Interviewer: The target is an ABC transporter ATPase from Persicobacter.

Target sequence: MYVPFNELPASARLWIYSLDRVLSEEEQTNLQQEAVTFLNQWQAHGKDLHASMRLEEGRFLIIAVDESSAGATGCSIDSSVGFVRQVAENYKTDPFNRTTVYFQGITEGFPMNALKSKIASGEIHAESPMFNTVVQSKEDFENNWILPAKDSWLSRFFN

Starting minibinder sequence: QPSEPEREKLIEELEILRAMRRWLEQKRRRLMRQKNVNEGQLEQLMEKLEEVDWEIRQIEKKIGQ

A model of the two together, with the target as the first chain:
């Protein structure tokens, strides 16, 4: 069952799917409507699963779940992945690209070798604002979605 | 066995996932050292670590580890 994102508890669990392109405004509107429809029908163990979505920067599809409403399980995760596969087909995008790194203000994503080159040249640096796709909860997202690269899992690449 | 370009891509993905894993593990260890451990937050960290570990194992299998 869809609920507004701000109504979810701080402990709500997140999954983030990074699309390999930025969607047009029309595509974003359509995806939002499709996601709400999916979430209104989403159940775990025969119970309505309280869930929400966000679409950040026109490319980061975030699914948020209140685990206390029905418990998130392998079955719940499989259902959300099924929806995301439909998104991939409908919008001709790869939402399962987990290892490309994105920075605020830069549309291009960087796989590791490209990222290392950008760091060596100083184009990406310790203070570069990175989208932190490993946030675990709504609270973590609200506090840690955009981090200086030095304060993220990229920190080991700066010295 | 994967081709040379495929193998390079898999090694790059593995490097990123291992960096993510290390950072999440450090976060888990810091949380475990708190006087009043938030068990819900710890469980979510462990679930995320399991997801990352599963992905690492899939890539290691493709490379022939």
């Amino acid at each position: 069952m869809y609920v507004p994102f701000n109504e979810l508890p701080a402990s709500a669990r997140l999954w983030i799917y990074s699309l390999d392109r930025v969607l047009s405004e029309e595509e974003q509107t359509n995806l939002q409507q499709e996601a709400v429809t999916f979430l209104n029908q989403w159940q775990a163990h025969g119970k309505d699963l309280h869930a929400s979505m966000r679409l950040e920067e026109g490319r980061f599809l975030i699914i948020a779940v209140d685990e206390s409403s029905a418990g998130a399980t392998g079955c719940s995760i499989d259902s959300s992945v099924g929806f995301v596969r439909q998104v991939a087909e409908n919008y001709k995008t790869d939402p399962f690209n987990r290892t490309t790194v994105y920075f605020q203000g830069i549309t291009e994503g960087f796989p590791m070798n490209a990222l290392k080159s950008k760091i060596a040249s100083g184009e990406i640096h310790a203070e570069s604002p990175m989208f932190n796709t490993v946030v675990q909860s709504k609270e973590d997202f609200e506090n840690n979605w955009i981090l200086p690269a030095k304060d993220s899992w990229l920190s080991r690449f700066f010295n | 066995q994967p081709s040379e370009p495929e193998r390079e891509k898999l090694i790059e993905e593995l490097e990123i996932l291992r960096a993510m894993r290390r950072w999440l593990e450090q976060k888990r260890r810091r949380l475990m050292r708190q006087k009043n451990v938030n068990e819900g937050q710890l469980e979510q960290l462990m679930e995320k670590l399991e997801e990352v570990d599963w992905e690492i194992r899939q890539i290691e299998k493709k490379i022939g580890q």

Designer: All the structures and binding outcomes we discuss are computed predictions, not measurements.

Interviewer: What happens with E15D and A19L together, in the binder's first helix?

Designer: The pair is expected to hurt. Glu15 lies against the target's Met112 and forms a salt bridge with its Lys116, while the shorter aspartate holds neither. Leucine at 19 trades alanine's contact with target Phe157 for Met112 and Arg156. The lost salt bridge may matter, but either substitution could be responsible. The starting design remains our template, the one each mutant is built from and compared with.

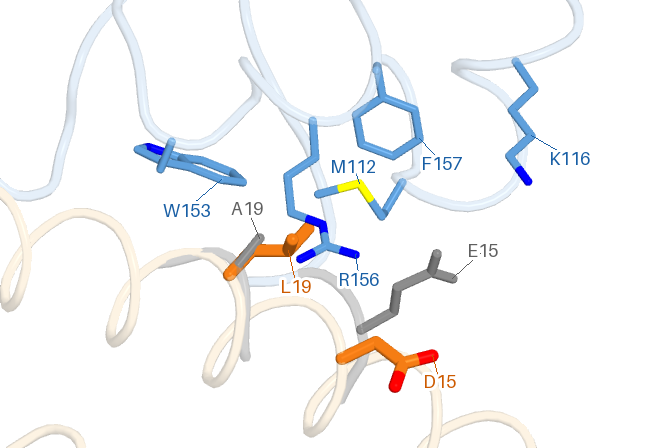
A19L and E15D near target Met112, Lys116, Arg156 and Phe157, with old side chains gray, new ones orange and target residues blue. Throughout, dashed lines are the polar contacts of just the one model drawn; the description keeps to bonds found in a majority of the models.

Interviewer: How about E12K in the first helix with E47G in the second?

Designer: This mutant is predicted to destabilize the complex severely. Glu12 had touched target Met112 and hydrogen-bonded to Asn113, and Glu47 had a salt bridge with target Arg13. One substitution reverses a charge, while the other removes a side chain and may loosen the helix. No reliable binding arrangement emerges, so the new contacts are unknown.

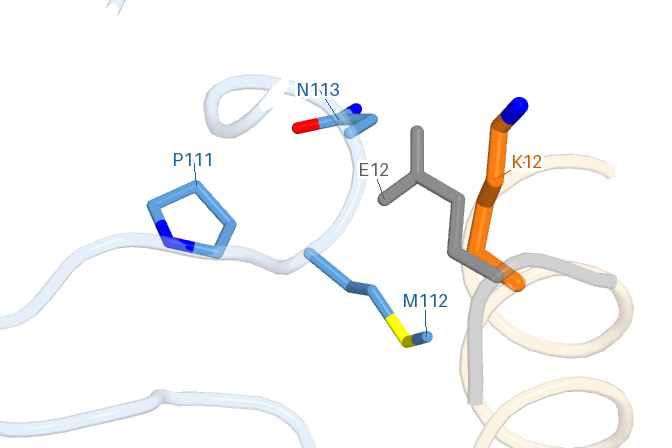
E12K beside target Pro111, Met112 and Asn113.

Interviewer: And A19Y alone?

Designer: It is expected to hurt badly. The small Ala19 rests against target Phe157, and with tyrosine there the binder cannot be placed with confidence. I infer that an aromatic ring is too bulky for this spot.

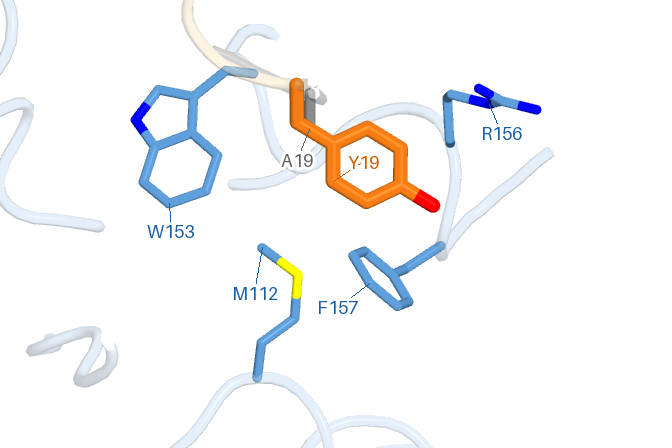
A19Y with target Met112, Trp153, Arg156 and Phe157.

Interviewer: What does E12N do?

Designer: Predicted stability is about the same, so the template stays. Asparagine still touches target Met112 and Asn113 but drops the hydrogen bond to Asn113. Either that bond and the negative charge matter little, or new contacts elsewhere, such as binder Leu24 against target Val134, compensate.

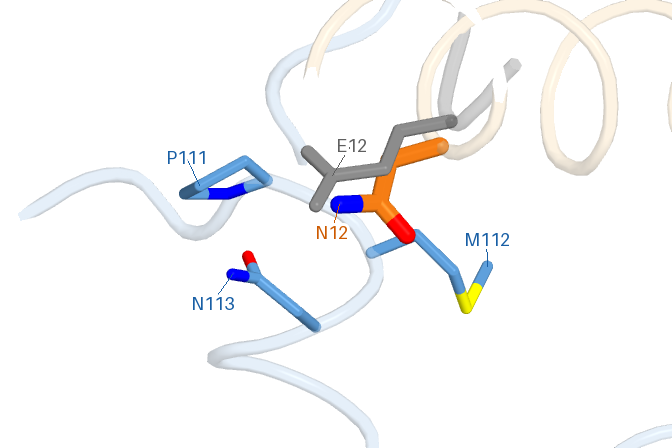
E12N next to target Pro111, Met112 and Asn113.

Interviewer: What about E55K, in the second helix?

Designer: It is expected neither to help nor to hurt, and is not kept. The salt bridge from Glu55 to target Arg98 disappears, and lysine only grazes target Thr99. The binder shifts, however, bringing its Lys9 against target Asn113 and its Ile16 against target Leu115, which may offset the loss.

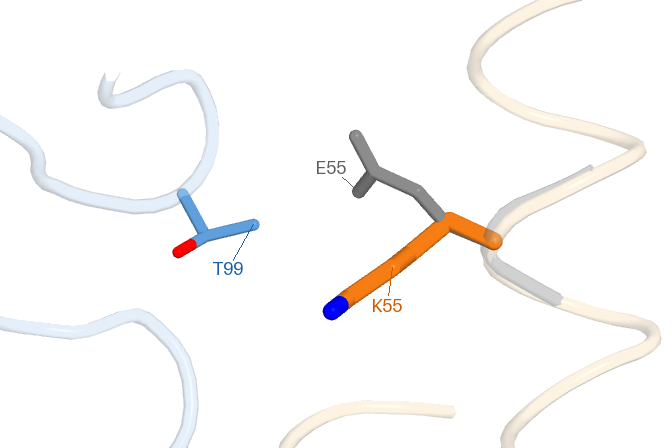
E55K near target Thr99, with the old binder laid onto the new pose.

Interviewer: How does E12P fare?

Designer: Proline is predicted to destabilize the complex. Glutamate's contacts with target Met112 and Asn113 give way to an uncertain placement of the binder. Since asparagine is tolerated here, the likelier problem is the backbone: proline lacks the amide hydrogen that a helix uses for its own hydrogen bonds.

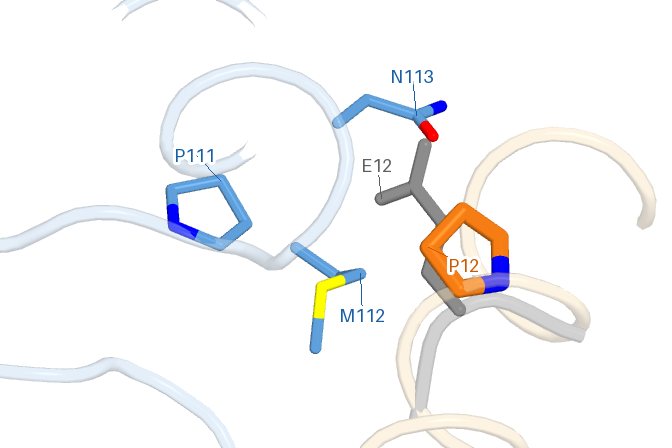
E12P alongside target Pro111, Met112 and Asn113.

Interviewer: Take I16A with Q41H, one in each helix.

Designer: Together they are expected to help, and this mutant becomes the template. Ile16 sat against target Thr99, Met112 and Trp153, whereas alanine meets Met112 and Phe157 in a shifted pose. Gln41 had no lasting contact, but histidine lies against target Ser11 and Ser137 and hydrogen-bonds to the Ser11 backbone. Binder Leu17 also moves from target Thr99 to Met112, and binder Lys9 reaches Asn113. The new anchor or the repacking could explain the gain.

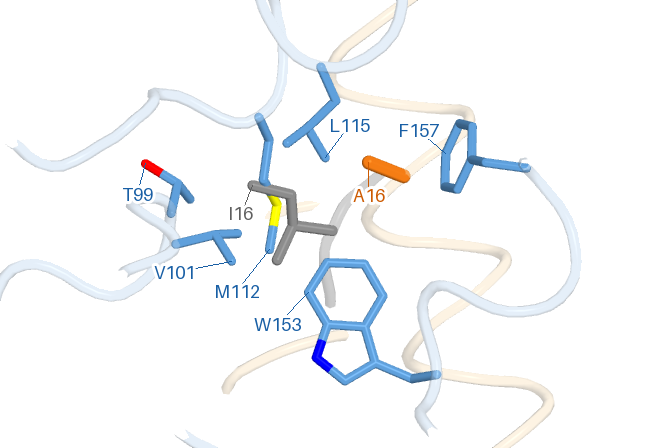
I16A among target Thr99, Met112, Trp153 and Phe157.

Interviewer: What if A16I restores the isoleucine, together with E51G?

Designer: The prediction is essentially unchanged, and the template keeps Ala16 and Glu51. Isoleucine now fits against target Met112, Leu115, Trp153 and Phe157, so there is room for more than alanine. Glycine replaces Glu51's salt bridge to target Arg98 with a backbone hydrogen bond. Added packing and a lost charge pair may cancel, or both may matter little.

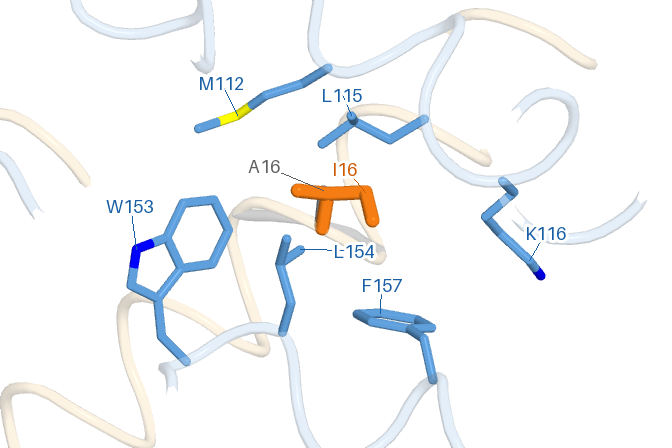
A16I amid target Met112, Leu115, Trp153 and Phe157.

Interviewer: And L17S, one position along?

Designer: That is predicted to destabilize the complex greatly. Leu17 leans on target Met112, and with serine there is no dependable docking position. A small polar side chain is a poor partner for methionine and favors a helix less, so the leucine probably supports both interface and fold.

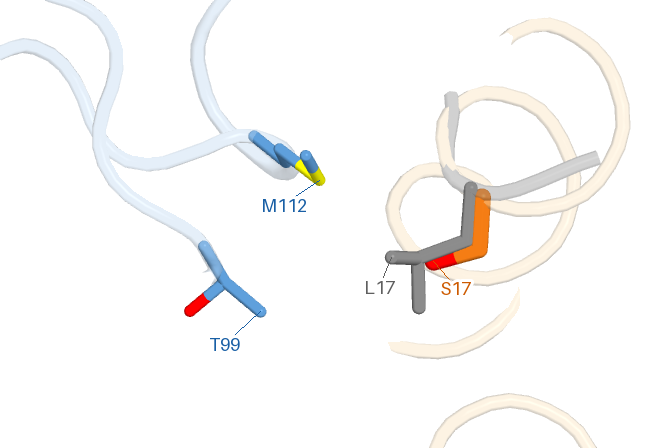
L17S near target Thr99 and Met112, with the mutant laid onto the earlier design's pose.

Interviewer: What comes of H41D?

Designer: Aspartate is expected to hurt. It only brushes target Ser11, giving up histidine's hydrogen bond to that backbone and its contact with Ser137. Binder Glu43 also loses a salt bridge to target Arg13. As a single substitution, this suggests that His41 contributes in its own right, though the added negative charge could also be unwelcome.

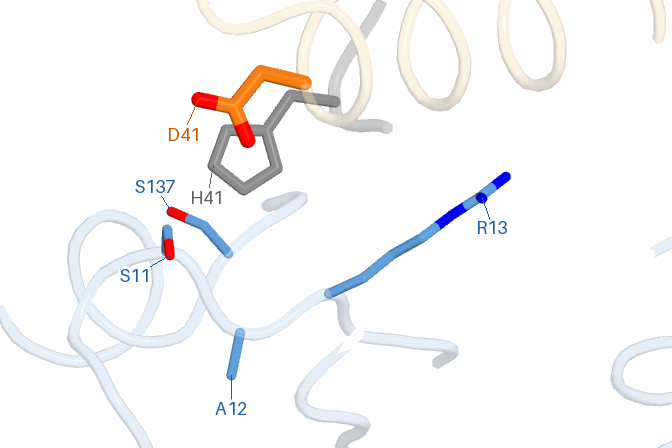
H41D with target Ser11, Ala12, Arg13 and Ser137.

Interviewer: How about E39D, nearby in the second helix?

Designer: No real change in stability is predicted, and the template stays. Neither glutamate nor aspartate makes steady contact with the target here, and the charge is conserved. Binder Leu24 slips off target Val134 without apparent cost.

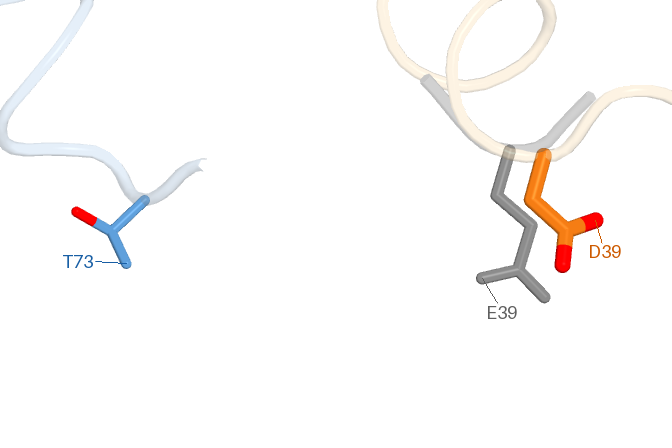
E39D and target Thr73.

Interviewer: What is the outcome for Q44T?

Designer: Threonine is predicted to stabilize the complex, and it joins the template. Gln44 hydrogen-bonded to the backbone of target Leu14. Thr44 bonds to target Arg13 instead and keeps the contact with Gln136. A shorter, less flexible side chain may make its hydrogen bond while giving up less freedom of movement.

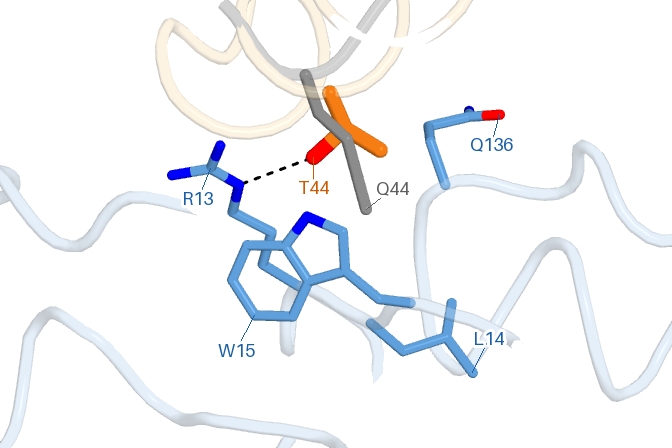
Q44T beside target Arg13, Leu14, Trp15 and Gln136.

Interviewer: Back in the first helix, what about L17P with A19M?

Designer: This combination is expected to hurt. Proline keeps leucine's contact with target Met112 and adds Asn113. Ala19 touched only target Arg156 in this template, while methionine also reaches Trp153, Leu154 and Phe157. Those richer contacts do not explain the result. Proline may strain the helix, but its effect cannot be separated from methionine's.

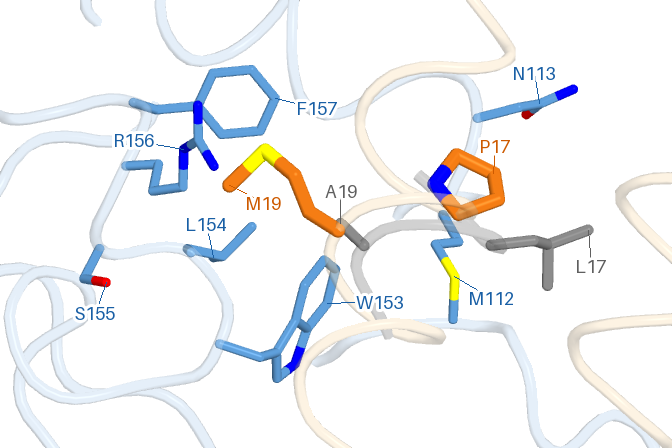
A19M and L17P with target Met112, Asn113, Trp153, Arg156 and Phe157.

Interviewer: And K9R?

Designer: A large destabilization of the complex is predicted, even though the charge is conserved. Lys9 rests against target Asn113, whereas arginine finds no steady partner. The binder shifts, so its Leu17 and Met20 leave target Met112 and its Leu24 leaves Val134. New hydrogen bonds form elsewhere but apparently do not make up for that hydrophobic packing. Why arginine prompts the shift is unclear.

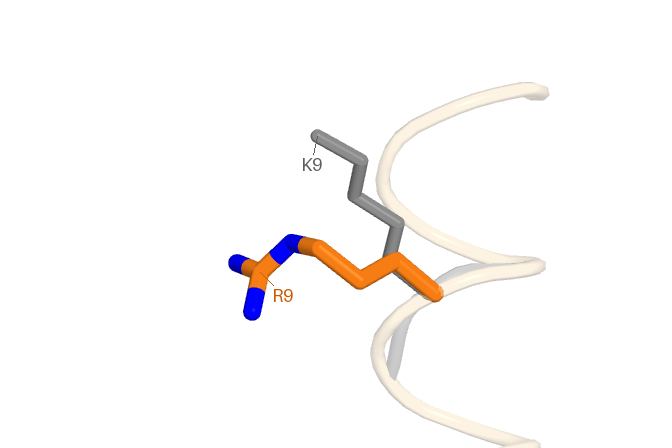
K9R with the old binder laid onto the new pose and no target residue close enough to draw.

Interviewer: What does E55D do?

Designer: It is expected to help, so Asp55 is carried forward. In this template Glu55 only skims target Arg98 and Thr99, while aspartate forms a salt bridge with Arg98. Being one methylene shorter seems to put the same charge in a better place. Binder Glu43 also gains packing against target Arg13.

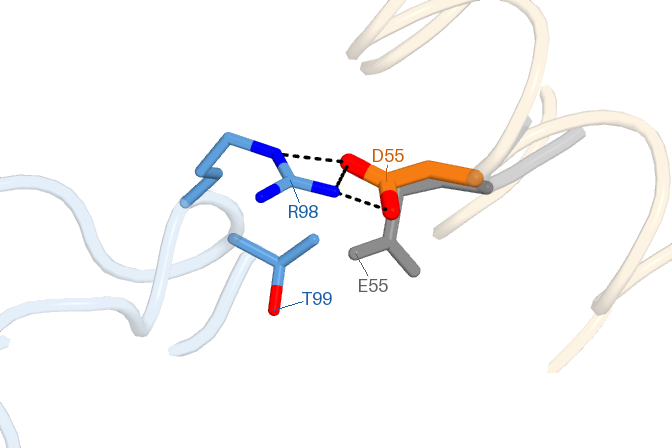
E55D next to target Arg98 and Thr99.

Interviewer: How do W23Y and K48V fare together?

Designer: They are predicted to destabilize the complex. Trp23, in the first helix, spans target Asp151, Ser152 and Trp153, and the smaller tyrosine misses Asp151. In the second helix, Lys48 reaches target Val134, but valine makes no lasting contact. Both substitutions give up reach, and either could account for the loss.

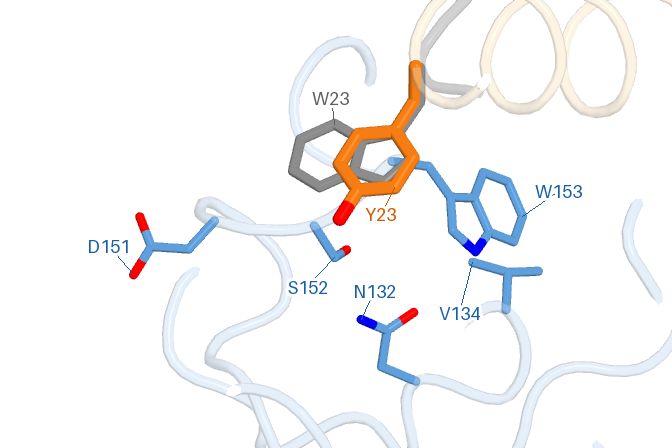
W23Y near target Val134, Asp151, Ser152 and Trp153.

Interviewer: What about L45K with D55R, both in the second helix?

Designer: This mutant is expected to hurt a great deal. Leu45 lay against target Gln136, while lysine hardly meets Arg13. Arginine at 55 loses the salt bridge to target Arg98, and binder His41 loses its hydrogen bond to target Ser11. Adding positive charge near two target arginines is a plausible cause. Still, lysine at 55 was tolerated in the starting design, so I cannot blame that position alone.

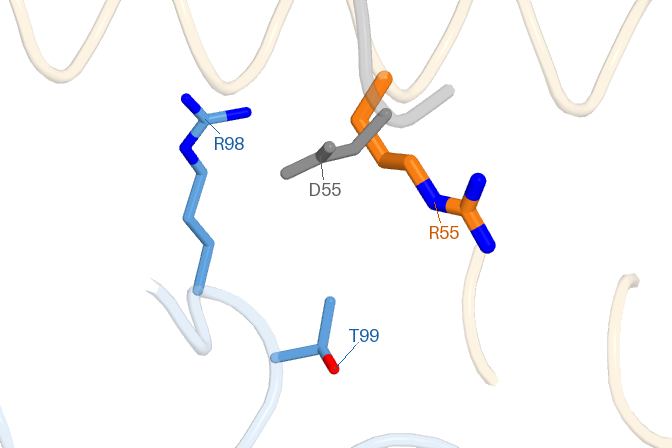
D55R with target Arg98 and Thr99.

Interviewer: And E12S with L24F, in the first helix?

Designer: The pair is predicted to destabilize the complex. Glu12 touched target Asn113 and Lys116, and serine keeps only Asn113. Phenylalanine meets target Val134 as leucine did. Elsewhere, binder Lys9 and Glu13 leave Asn113, and binder Leu17 slides from target Met112 to Thr99. That rearrangement may be the cost, though either substitution could drive it.

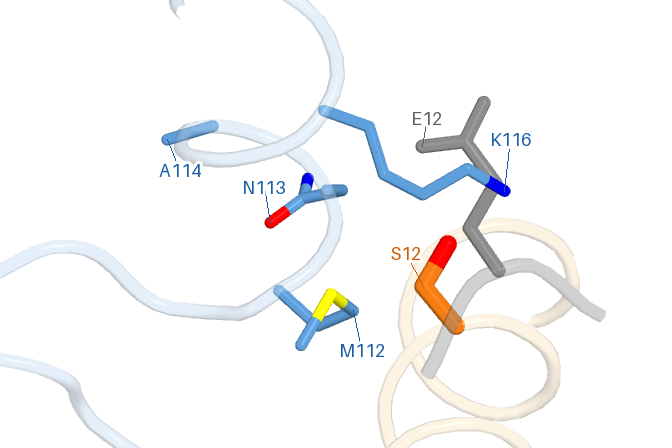
E12S beside target Met112, Asn113 and Lys116.

Interviewer: What happens with M20L and L45A, one in each helix?

Designer: They are expected to help, and both enter the template. Leucine keeps Met20's contacts with target Val134 and Trp153 but drops Met112. Alanine only grazes target Gln136, where Leu45 used to rest, and binder Lys48 now lies against that residue. Binder Lys27 loses its hydrogen bond to Gln136 and its salt bridge to target Asp140, so the contacts do not readily explain the gain. Perhaps the less flexible leucine suits the hydrophobic patch, but neither substitution appears alone.

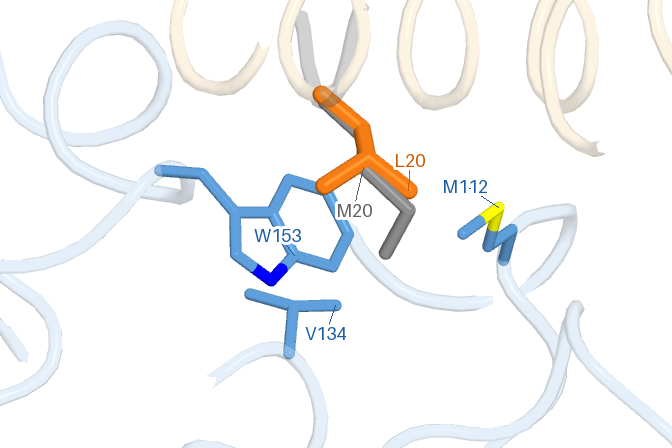
M20L among target Met112, Val134 and Trp153.

Interviewer: Which design comes out best overall?

Designer: That mutant, which carries I16A, M20L, Q41H, Q44T, L45A and E55D. Together these are predicted to stabilize the complex greatly relative to the start, and the interface is modelled with confidence.

Final sequence: QPSEPEREKLIEELEALRALRRWLEQKRRRLMRQKNVNEGHLETAMEKLEEVDWDIRQIEKKIGQ

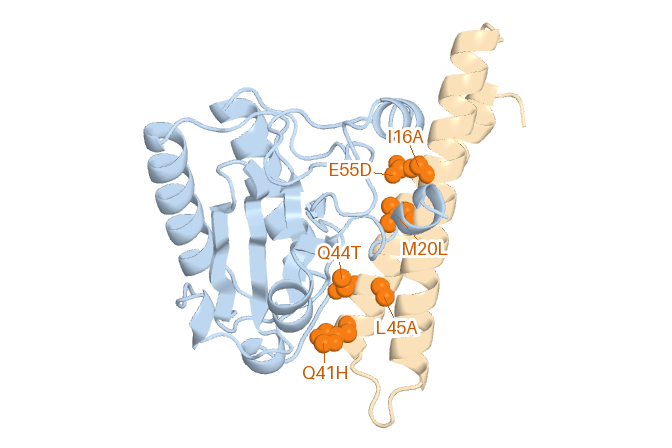
The whole final complex, with the target pale blue, the binder pale orange and side chains that differ from the start as orange spheres.

Interviewer: What does this target want from a binder?

Designer: The predictions favor a first helix that lays hydrophobic side chains across the target's Met112, Val134, Trp153 and Phe157. That means leucine at 17 and 20, tryptophan at 23 and alanine at 16, where isoleucine also seems to fit. They favor keeping 19 small, since every mutant with a larger residue there fares worse, although only tyrosine appears alone. At the edge of this patch, binder position 9 prefers lysine to arginine, and 12 accepts glutamate or asparagine.

On the second helix, they favor polar and acidic partners: histidine at 41 for the target's Ser11 backbone, threonine at 44 for its Arg13, and aspartate at 55 for its Arg98. Binder Glu43, Glu47 and Glu51 also meet those two arginines, while position 45 can be as small as alanine alongside Leu20.

They argue against proline within the first helix, serine at 17, aspartate at 41, shortening 23 and 48 together, and placing positive charges at both 45 and 55. Even a substitution that conserves charge deserves a check of the whole pose, because side-chain length and shape can change the predicted outcome in either direction.